# Fitting a minibinder to a mixed surface on an anti-anti-sigma factor

Oily side chains gain from being buried, while charged ones pay a price for leaving water. This site puts both kinds side by side: a helical stretch carries methionine, leucine and isoleucine among acidic and basic residues, and nearby strands add further charges. A binder has to cover the nonpolar surface without stranding the polar groups around it.

The target is an anti-anti-sigma regulatory factor from Actinopolymorpha, possibly one domain of the full protein. The binder is a 79-residue minibinder. Every structure and outcome here is computed, and none is measured.

Target sequence: MGDVEVVDHGDREILVHLRGRIDEALRPRLDAAVEQIAMLDDIDGRDRVVVDVREVTTLEYAGLCFLSALVRQGQLRGHDVALAMVSEQARRALEAAHWPHGPILSGSM

Starting binder: NPRSEEERKLNRLKQNVFMDVSKELYEKLKDELSDEEWYEFKKKIFKAIFGSSSVEELVEAAKELGVENPEELVEKYRN

Co-folded model of the target and the binder:
């Protein structure tokens, strides 16, 4: 039921959509997304990865690991990682995990 | 970020096709390329796959890359 999608329109930002239940069953697709973002950055450097969590219903440990991996990757590569459209459920999961990450872009479209 | 369902499906298809094409070509080339040479070739695969604007173009890209059964590989993920 969960999904992850990387969207690139060729500008300085890469968009990542998370949808549904982000759990261990999604792990292979989450790993592939991290690699896809790295590849895009290698081809043409990027300023920011924006993760849109508007459609997330449940954000489990695998989802938190994914977000942490993106932040780590951004630190190593010199780009920012930001969350957008944070659902109330996703916000609570991040707060419970004491997530140390960049700015949250809530309510913006 | 609104996108049409067709755009979403094509993007998903490209992601799945890229993974399978990369796996097949890696197995064919791993004894011939250094890790660095493989990564450079993988970037070419990426550009060919994600540069496609239709299912038809995607099949042609896979065919030109030398995939054994490009139409079957792409069809596997259309659903």
């Amino acid at each position: 039921m969960g999904d992850v999608e990387v969207v690139d329109h060729g500008d300085r930002e890469i968009l990542v959509h998370l949808r549904g239940r982000i759990d261990e069953a999604l792990r292979p697709r989450l790993d592939a997304a991290v690699e896809q973002i790295a590849m895009l950055d290698d081809i043409d450097g990027r300023d920011r990865v924006v993760v849109d969590v508007r459609e997330v219903t449940t954000l489990e440990y695998a989802g938190l690991c994914f977000l942490s991996a993106l932040v780590r990757q951004g630190q190593l590569r010199g780009h920012d990682v930001a969350l957008a459209m944070v659902s109330e459920q996703a916000r609570r999961a991040l707060e419970a995990a004491h997530w140390p990450h960049g700015p949250i872009l809530s309510g913006s479209m | 970020n609104p996108r049409s369902e067709e755009e979403r499906k094509l993007n998903r298809l490209k992601q799945n096709v890229f993974m399978d094409v990369s796996k097949e070509l890696y197995e064919k080339l791993k004894d011939e390329l250094s890790d660095e040479e493989w990564y450079e070739f993988k970037k070419k695969i990426f550009k060919a796959i994600f540069g496609s604007s239709s299912v038809e173009e995607l099949v042609e890209a896979a065919k030109e890359l030398g995939v054994e059964n490009p139409e079957e590989l792409v069809e596997k993920y259309r659903n």

At the outset, the binder's opening loop and helix 1 reach the target's strands and its R29 and A32. Helix 2 lies against target E35, Q36, M39, L40, D42 and I43. Each step alters the parent, meaning the best design so far.

## Step 1: M19I

Should the binder carry M19I, its predicted affinity for the target rises. In helix 1, methionine rests on target A32, whereas isoleucine touches both A32 and R29. Binder Q15 also gains packing and hydrogen bonds with R29, while binder N11 loses its bond to the backbone of target V6. The compact, branched side chain may help seat helix 1 against the target helix. This variant becomes the parent.

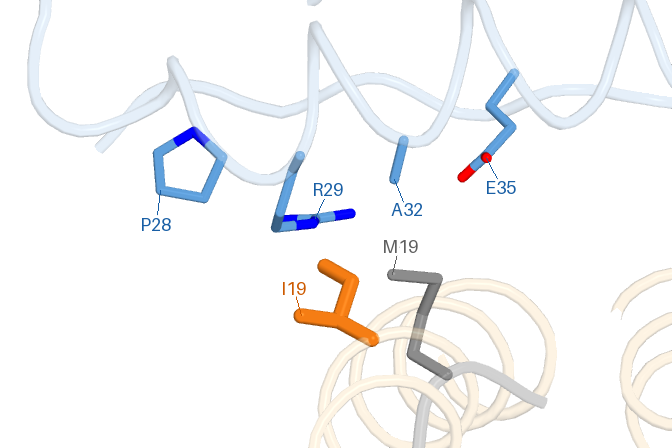
M19I near target P28, R29, A32 and E35, with the old side chain in gray, the new one in orange and target residues in blue. Dashes in these pictures mark polar contacts in a single prediction; the text follows the consensus of the predictions, so the two can differ.

## Step 2: Q15M + F18Y

Here's the takeaway for Q15M + F18Y: predicted binding deteriorates. Binder Q15 hydrogen-bonds to target Q36 and to both the side chain and backbone of R29. Methionine packs against R29, A32 and A33 but cannot replace those bonds. Also in helix 1, tyrosine trades the contact of F18 with target M39 for one with A32 and a hydrogen bond to E35, and binder R12 slips off R29. Losing the amide is a plausible cost, though the pair cannot be separated. The parent stays.

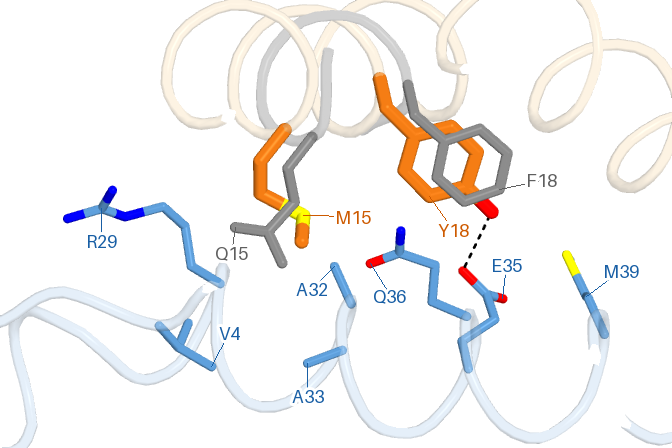
Q15M + F18Y among target R29, A32, A33, E35, Q36 and M39.

## Step 3: N16L

Here is the call for N16L: predicted binding is sharply up. Asparagine at this helix 1 position only grazes target R29, while leucine packs against it. Arginine has a hydrocarbon stem beneath its charged tip, so it can be a good partner for a nonpolar side chain. Leucine also favors a helix more than asparagine does, and both effects may contribute. N16L is carried forward.

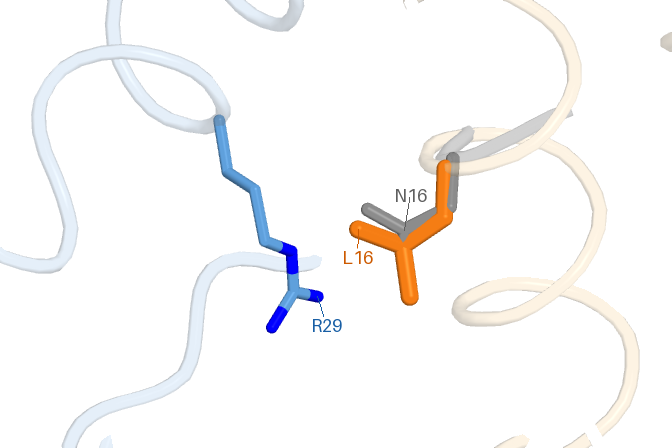
N16L beside target R29.

## Step 4: R3N

With R3N, the binder's affinity is expected to fall. In the opening loop, binder R3 forms a salt bridge with target E5, although it also sits near the like charge of target R19. Asparagine finds no lasting contact, and binder I19 loses its packing on R29. In this parent, the salt bridge seems to be worth more than relief from the repulsion. The change is dropped.

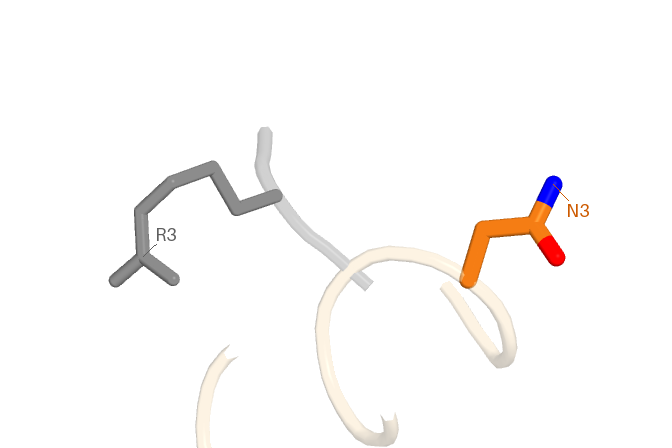
R3N, with the old binder laid onto the new pose and no target residue near enough to draw.

## Step 5: R3N + L16I

The takeaway for R3N + L16I is that modelled binding deteriorates. The bridge from binder position 3 to target E5 disappears again, while isoleucine at 16 still packs on target R29. Since R3N alone is already unfavorable, this step says little about isoleucine versus leucine. The parent is unchanged.

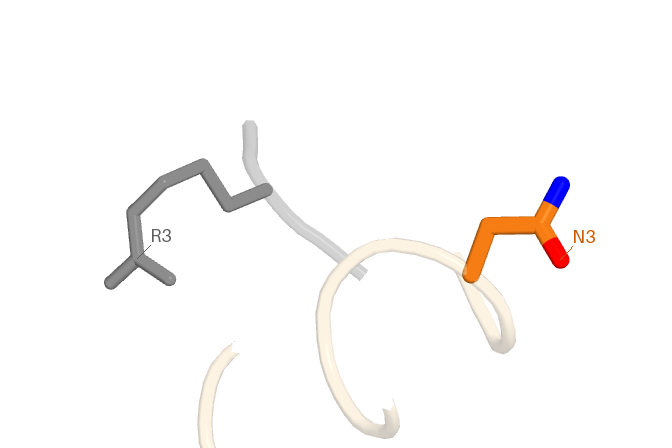
R3N, shown by placing the old binder on the new pose, with no target residue in drawing range.

## Step 6: Q15A

For Q15A, the call is that predicted binding is far down. Alanine removes the amide that bonds to target R29 and Q36, along with most of the side chain that lies on R29 and A32. No reliable bound arrangement emerges. Because alanine suits helices well, the lost contacts are a likelier cause than a damaged helix. Together with step 2, this suggests that binder position 15 needs both reach and hydrogen bonding. Q15 stays.

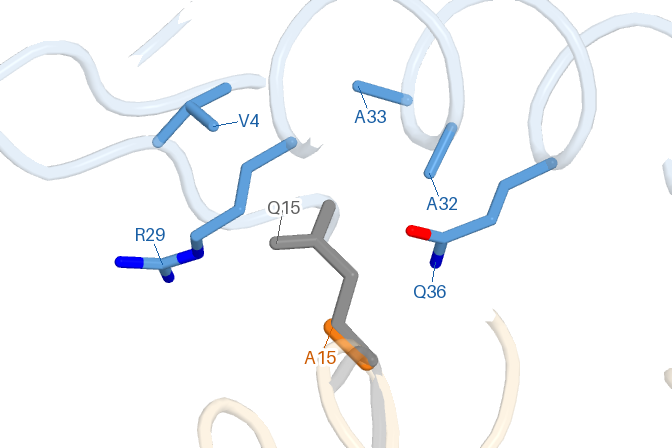
Q15A, laid onto the parent's pose, near target V4, R29, A32, A33 and Q36.

## Step 7: K43R

Should the binder carry K43R, its computed affinity falls steeply. In helix 2, K43 lies on target M39 and forms a salt bridge with D42. Arginine keeps the charge but only brushes those residues. Binder F18 also loses target M39, and binder F46 loses target I43. The broad, flat tip of arginine may fit poorly here and disturb its neighbors, a reminder that equal charge does not make residues interchangeable. Lysine is retained.

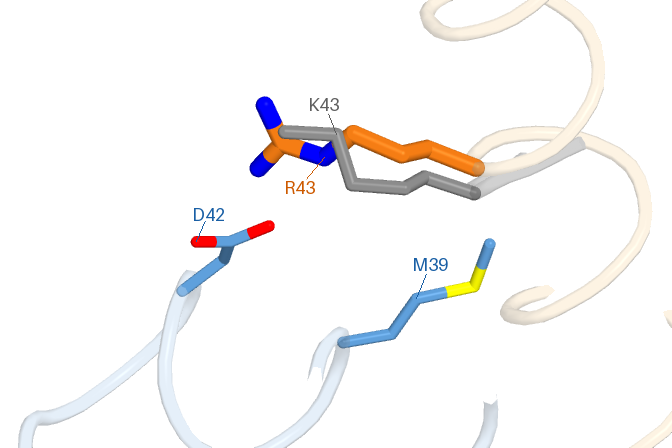
K43R next to target M39 and D42.

## Step 8: Q15A + F46Y

Here's the takeaway for Q15A + F46Y: predicted binding deteriorates badly. In the parent, F46 of helix 2 covers target Q36, M39, L40 and I43, and tyrosine would bring a hydroxyl to this largely nonpolar patch. The variant has no dependable placement on the target, but neither does Q15A alone, so the tyrosine cannot be judged. Neither change is kept.

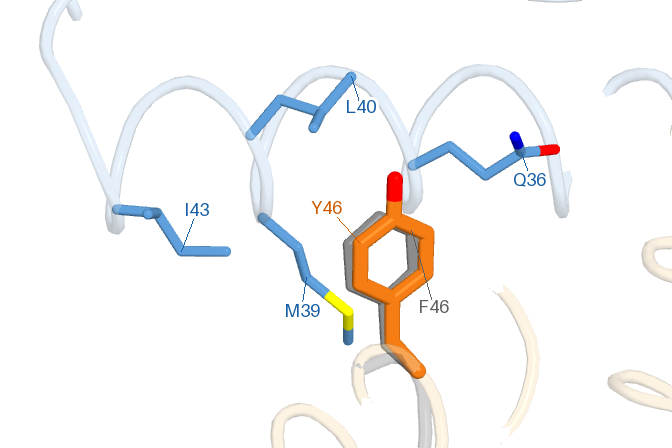
F46Y, overlaid on the parent's pose, with target Q36, M39, L40 and I43.

## Step 9: L16F + K42P

The call for L16F + K42P is a large drop in predicted binding. Phenylalanine puts a bulky ring where binder L16 meets target R29. Proline removes the salt bridge from binder K42 to target E35 and its packing on M39, and it also tends to break helices. The complex can no longer be modelled with confidence. Proline within helix 2 is a natural suspect, but either change could contribute. The parent stands.

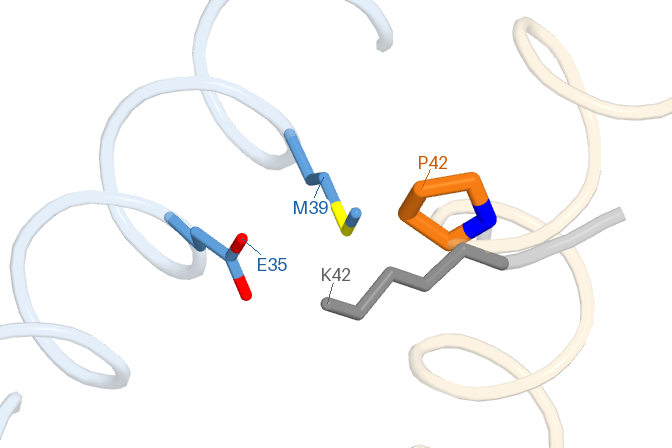
K42P, placed on the parent's pose, beside target E35 and M39.

## Step 10: R3N + S22L

If the binder carries R3N + S22L, its affinity is expected to rise. Position 3 again gives up its bridge to target E5, and neither serine nor leucine at 22 holds a stable contact with the target. Elsewhere in helix 1, N11 and Q15 gain hydrogen bonds to the backbone of target V4, while losing those to E5 and the R29 backbone, respectively. Binder F18 shifts from target M39 to E35.

R3N alone is unfavorable in this same parent, so the comparison points to S22L. Direct contacts at 22 do not explain the gain, but leucine may stabilize helix 1 or adjust how it sits. Both changes enter the parent.

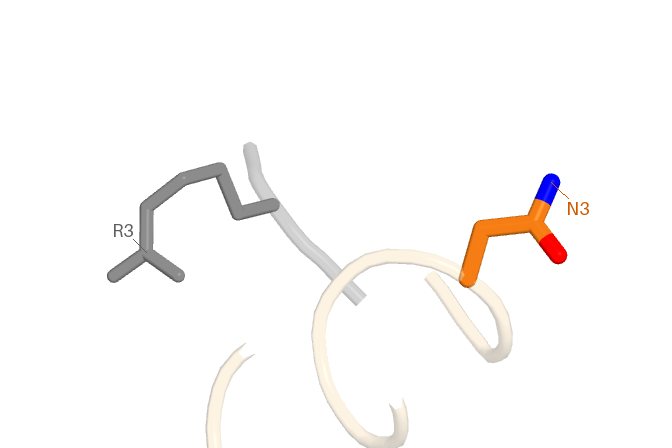
R3N, with the previous binder superposed on the new pose and no target residue close enough to show.

## Step 11: S4T + Y39K

The takeaway for S4T + Y39K is that predicted binding improves. Binder position 4, in the loop, has no lasting target contact with either side chain. In helix 2, Y39 packs on target M39 and D42 and hydrogen-bonds to D42 and R77. Lysine gives up M39 and R77 but lies against D42 and forms a salt bridge with it. Charge pairing is a reasonable explanation, although the threonine's share is unknown. Both are carried forward.

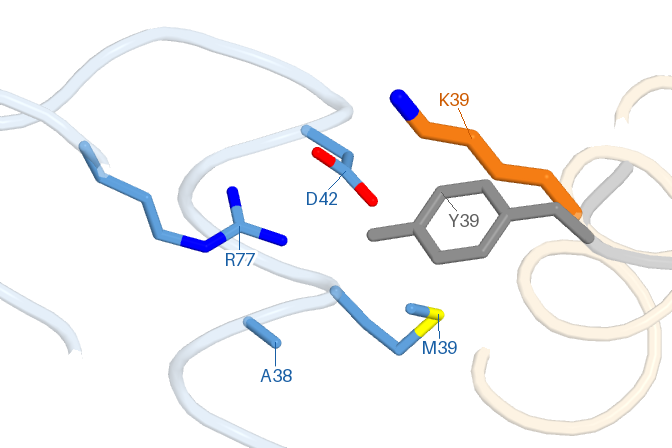
Y39K near target A38, M39, D42 and R77.

## Step 12: L22N

Here is the call for L22N: modelled binding is down. Binder L22 makes only glancing contact with target E35, and asparagine makes none that persists. Binder K43 gains a hydrogen bond to the backbone of target D42, but helix 1 loosens: Q15 loses its packing on target R29, F18 on A32, and I19 on D31. Like serine, asparagine is more polar than leucine and a poorer helix former, which fits an indirect role for this position. L22 stays.

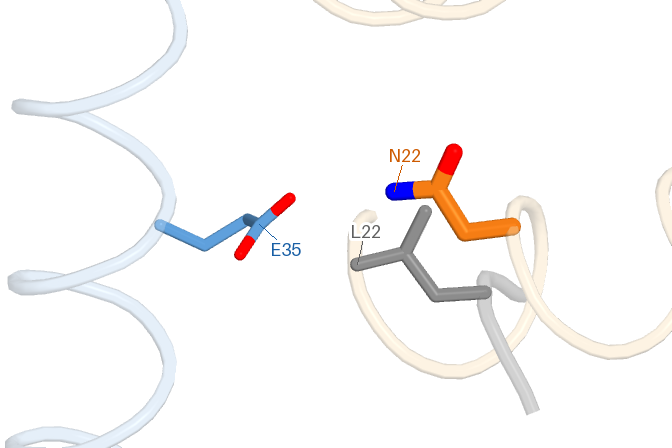
L22N beside target E35.

## Step 13: K43M + F46M

With K43M + F46M, the binder's predicted affinity falls sharply. Methionine at binder position 43 still touches target D42 but has no charge to offer it and loses M39. Methionine at 46 keeps target Q36, M39 and L40 but loses I43. Binder F18 regains M39, while Q15 loses its bond to Q36 and I19 leaves D31. Flexible chains may cover this patch less well than a lysine and an aromatic ring, though the cost cannot be divided between them. The variant is set aside.

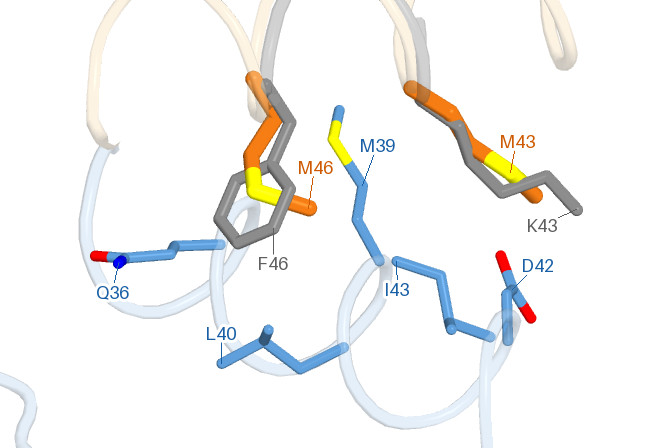
K43M + F46M against target Q36, M39, L40, D42 and I43.

## Step 14: R12V + K43L

Here's the takeaway for R12V + K43L: computed binding deteriorates greatly. Binder R12, in helix 1, packs on target R29 despite their matching charges, so shortening it to valine would remove packing along with repulsion. Leucine at binder position 43 takes away a positive charge beside target D42. No trustworthy pose remains to show which loss matters more, and the parent is kept.

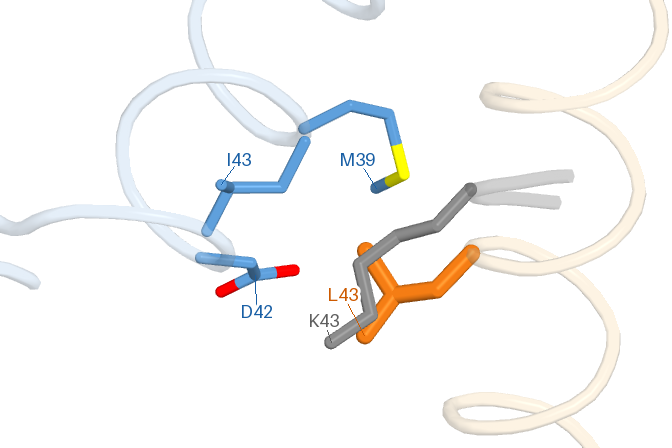
K43L with target M39, D42 and I43.

## Step 15: R8V + F18R

For R8V + F18R, the call is that predicted binding is far down. Binder R8, in helix 1, lies against target R19, another like-charged pair, and F18 covers target A32 and E35. Valine has much less reach than arginine. An arginine at 18 could in principle pair with E35, but it sacrifices the ring. The variant yields no convincing complex, so the cause is unresolved. Neither change is adopted.

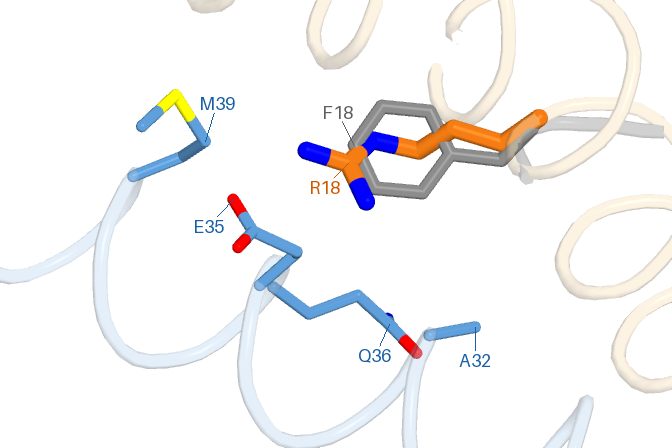
F18R, laid onto the parent's pose, near target A32, E35, Q36 and M39.

## Step 16: K42V

Should the binder carry K42V, its affinity is predicted to fall a long way. Binder K42 does two jobs, with its stem resting on target M39 and its tip pairing with E35. Valine is short, uncharged and a modest helix former, and the bound arrangement becomes uncertain. This single change suggests that the lysine matters, and that its loss could account for step 9 even without proline's effect on the backbone. K42 stays.

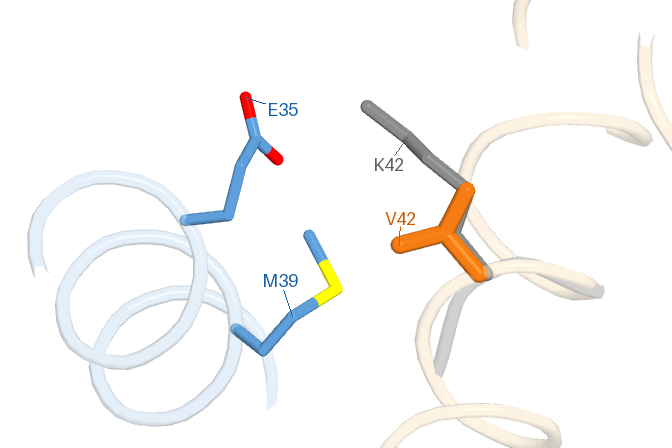
K42V, overlaid on the parent's pose, next to target E35 and M39.

## The resulting design

The best design overall comes from step 11 and carries R3N + S4T + N16L + M19I + S22L + Y39K. Its interface is modelled with confidence, and it is predicted to bind far better than the starting binder.

Final binder: NPNTEEERKLNRLKQLVFIDVLKELYEKLKDELSDEEWKEFKKKIFKAIFGSSSVEELVEAAKELGVENPEELVEKYRN

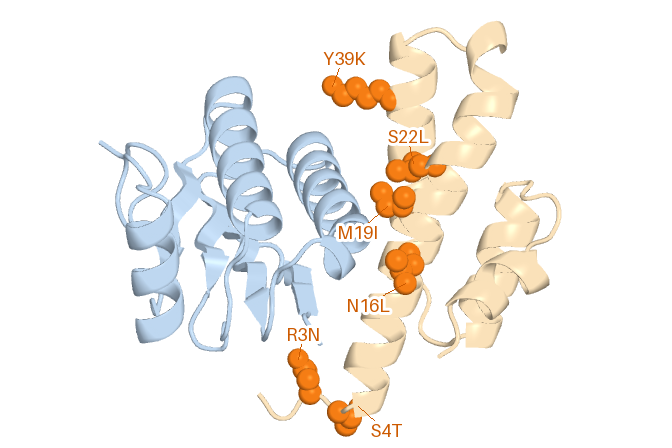
The whole final complex, with the target in pale blue, the binder in pale orange and side chains that differ from the start as orange spheres.

## What this target wants from a binder

Along helix 1, the predictions favor glutamine at binder position 15, where it hydrogen-bonds to target R29, Q36 and the backbone of V4. They favor aliphatic side chains around it, with L16 on target R29 and I19 on D31 and A32. Leucine is also preferred at 22, apparently for indirect reasons. Binder F18 adds cover over target A32 and E35, although it is never changed alone.

Along helix 2, the predictions favor lysines that combine a nonpolar stem with a charged tip. Binder K42 spans target M39 and E35, and K43 lies on M39 and D42. Binder K39 pairs with D42, though its benefit is seen only alongside S4T. Binder F46 covers the patch formed by target Q36, M39, L40 and I43, flanked by binder K47 and F50. Keeping that ring is the cautious choice, since its replacements all come with other changes.

The predictions argue against removing the amide at binder position 15, shortening the lysine at 42, replacing the lysine at 43 even with arginine, or putting a small polar residue at 22. They give no support to trimming binder R8 or R12 merely because each faces a target arginine. On this surface, they mostly favor side chains that pack along the target helix while leaving its polar groups with partners.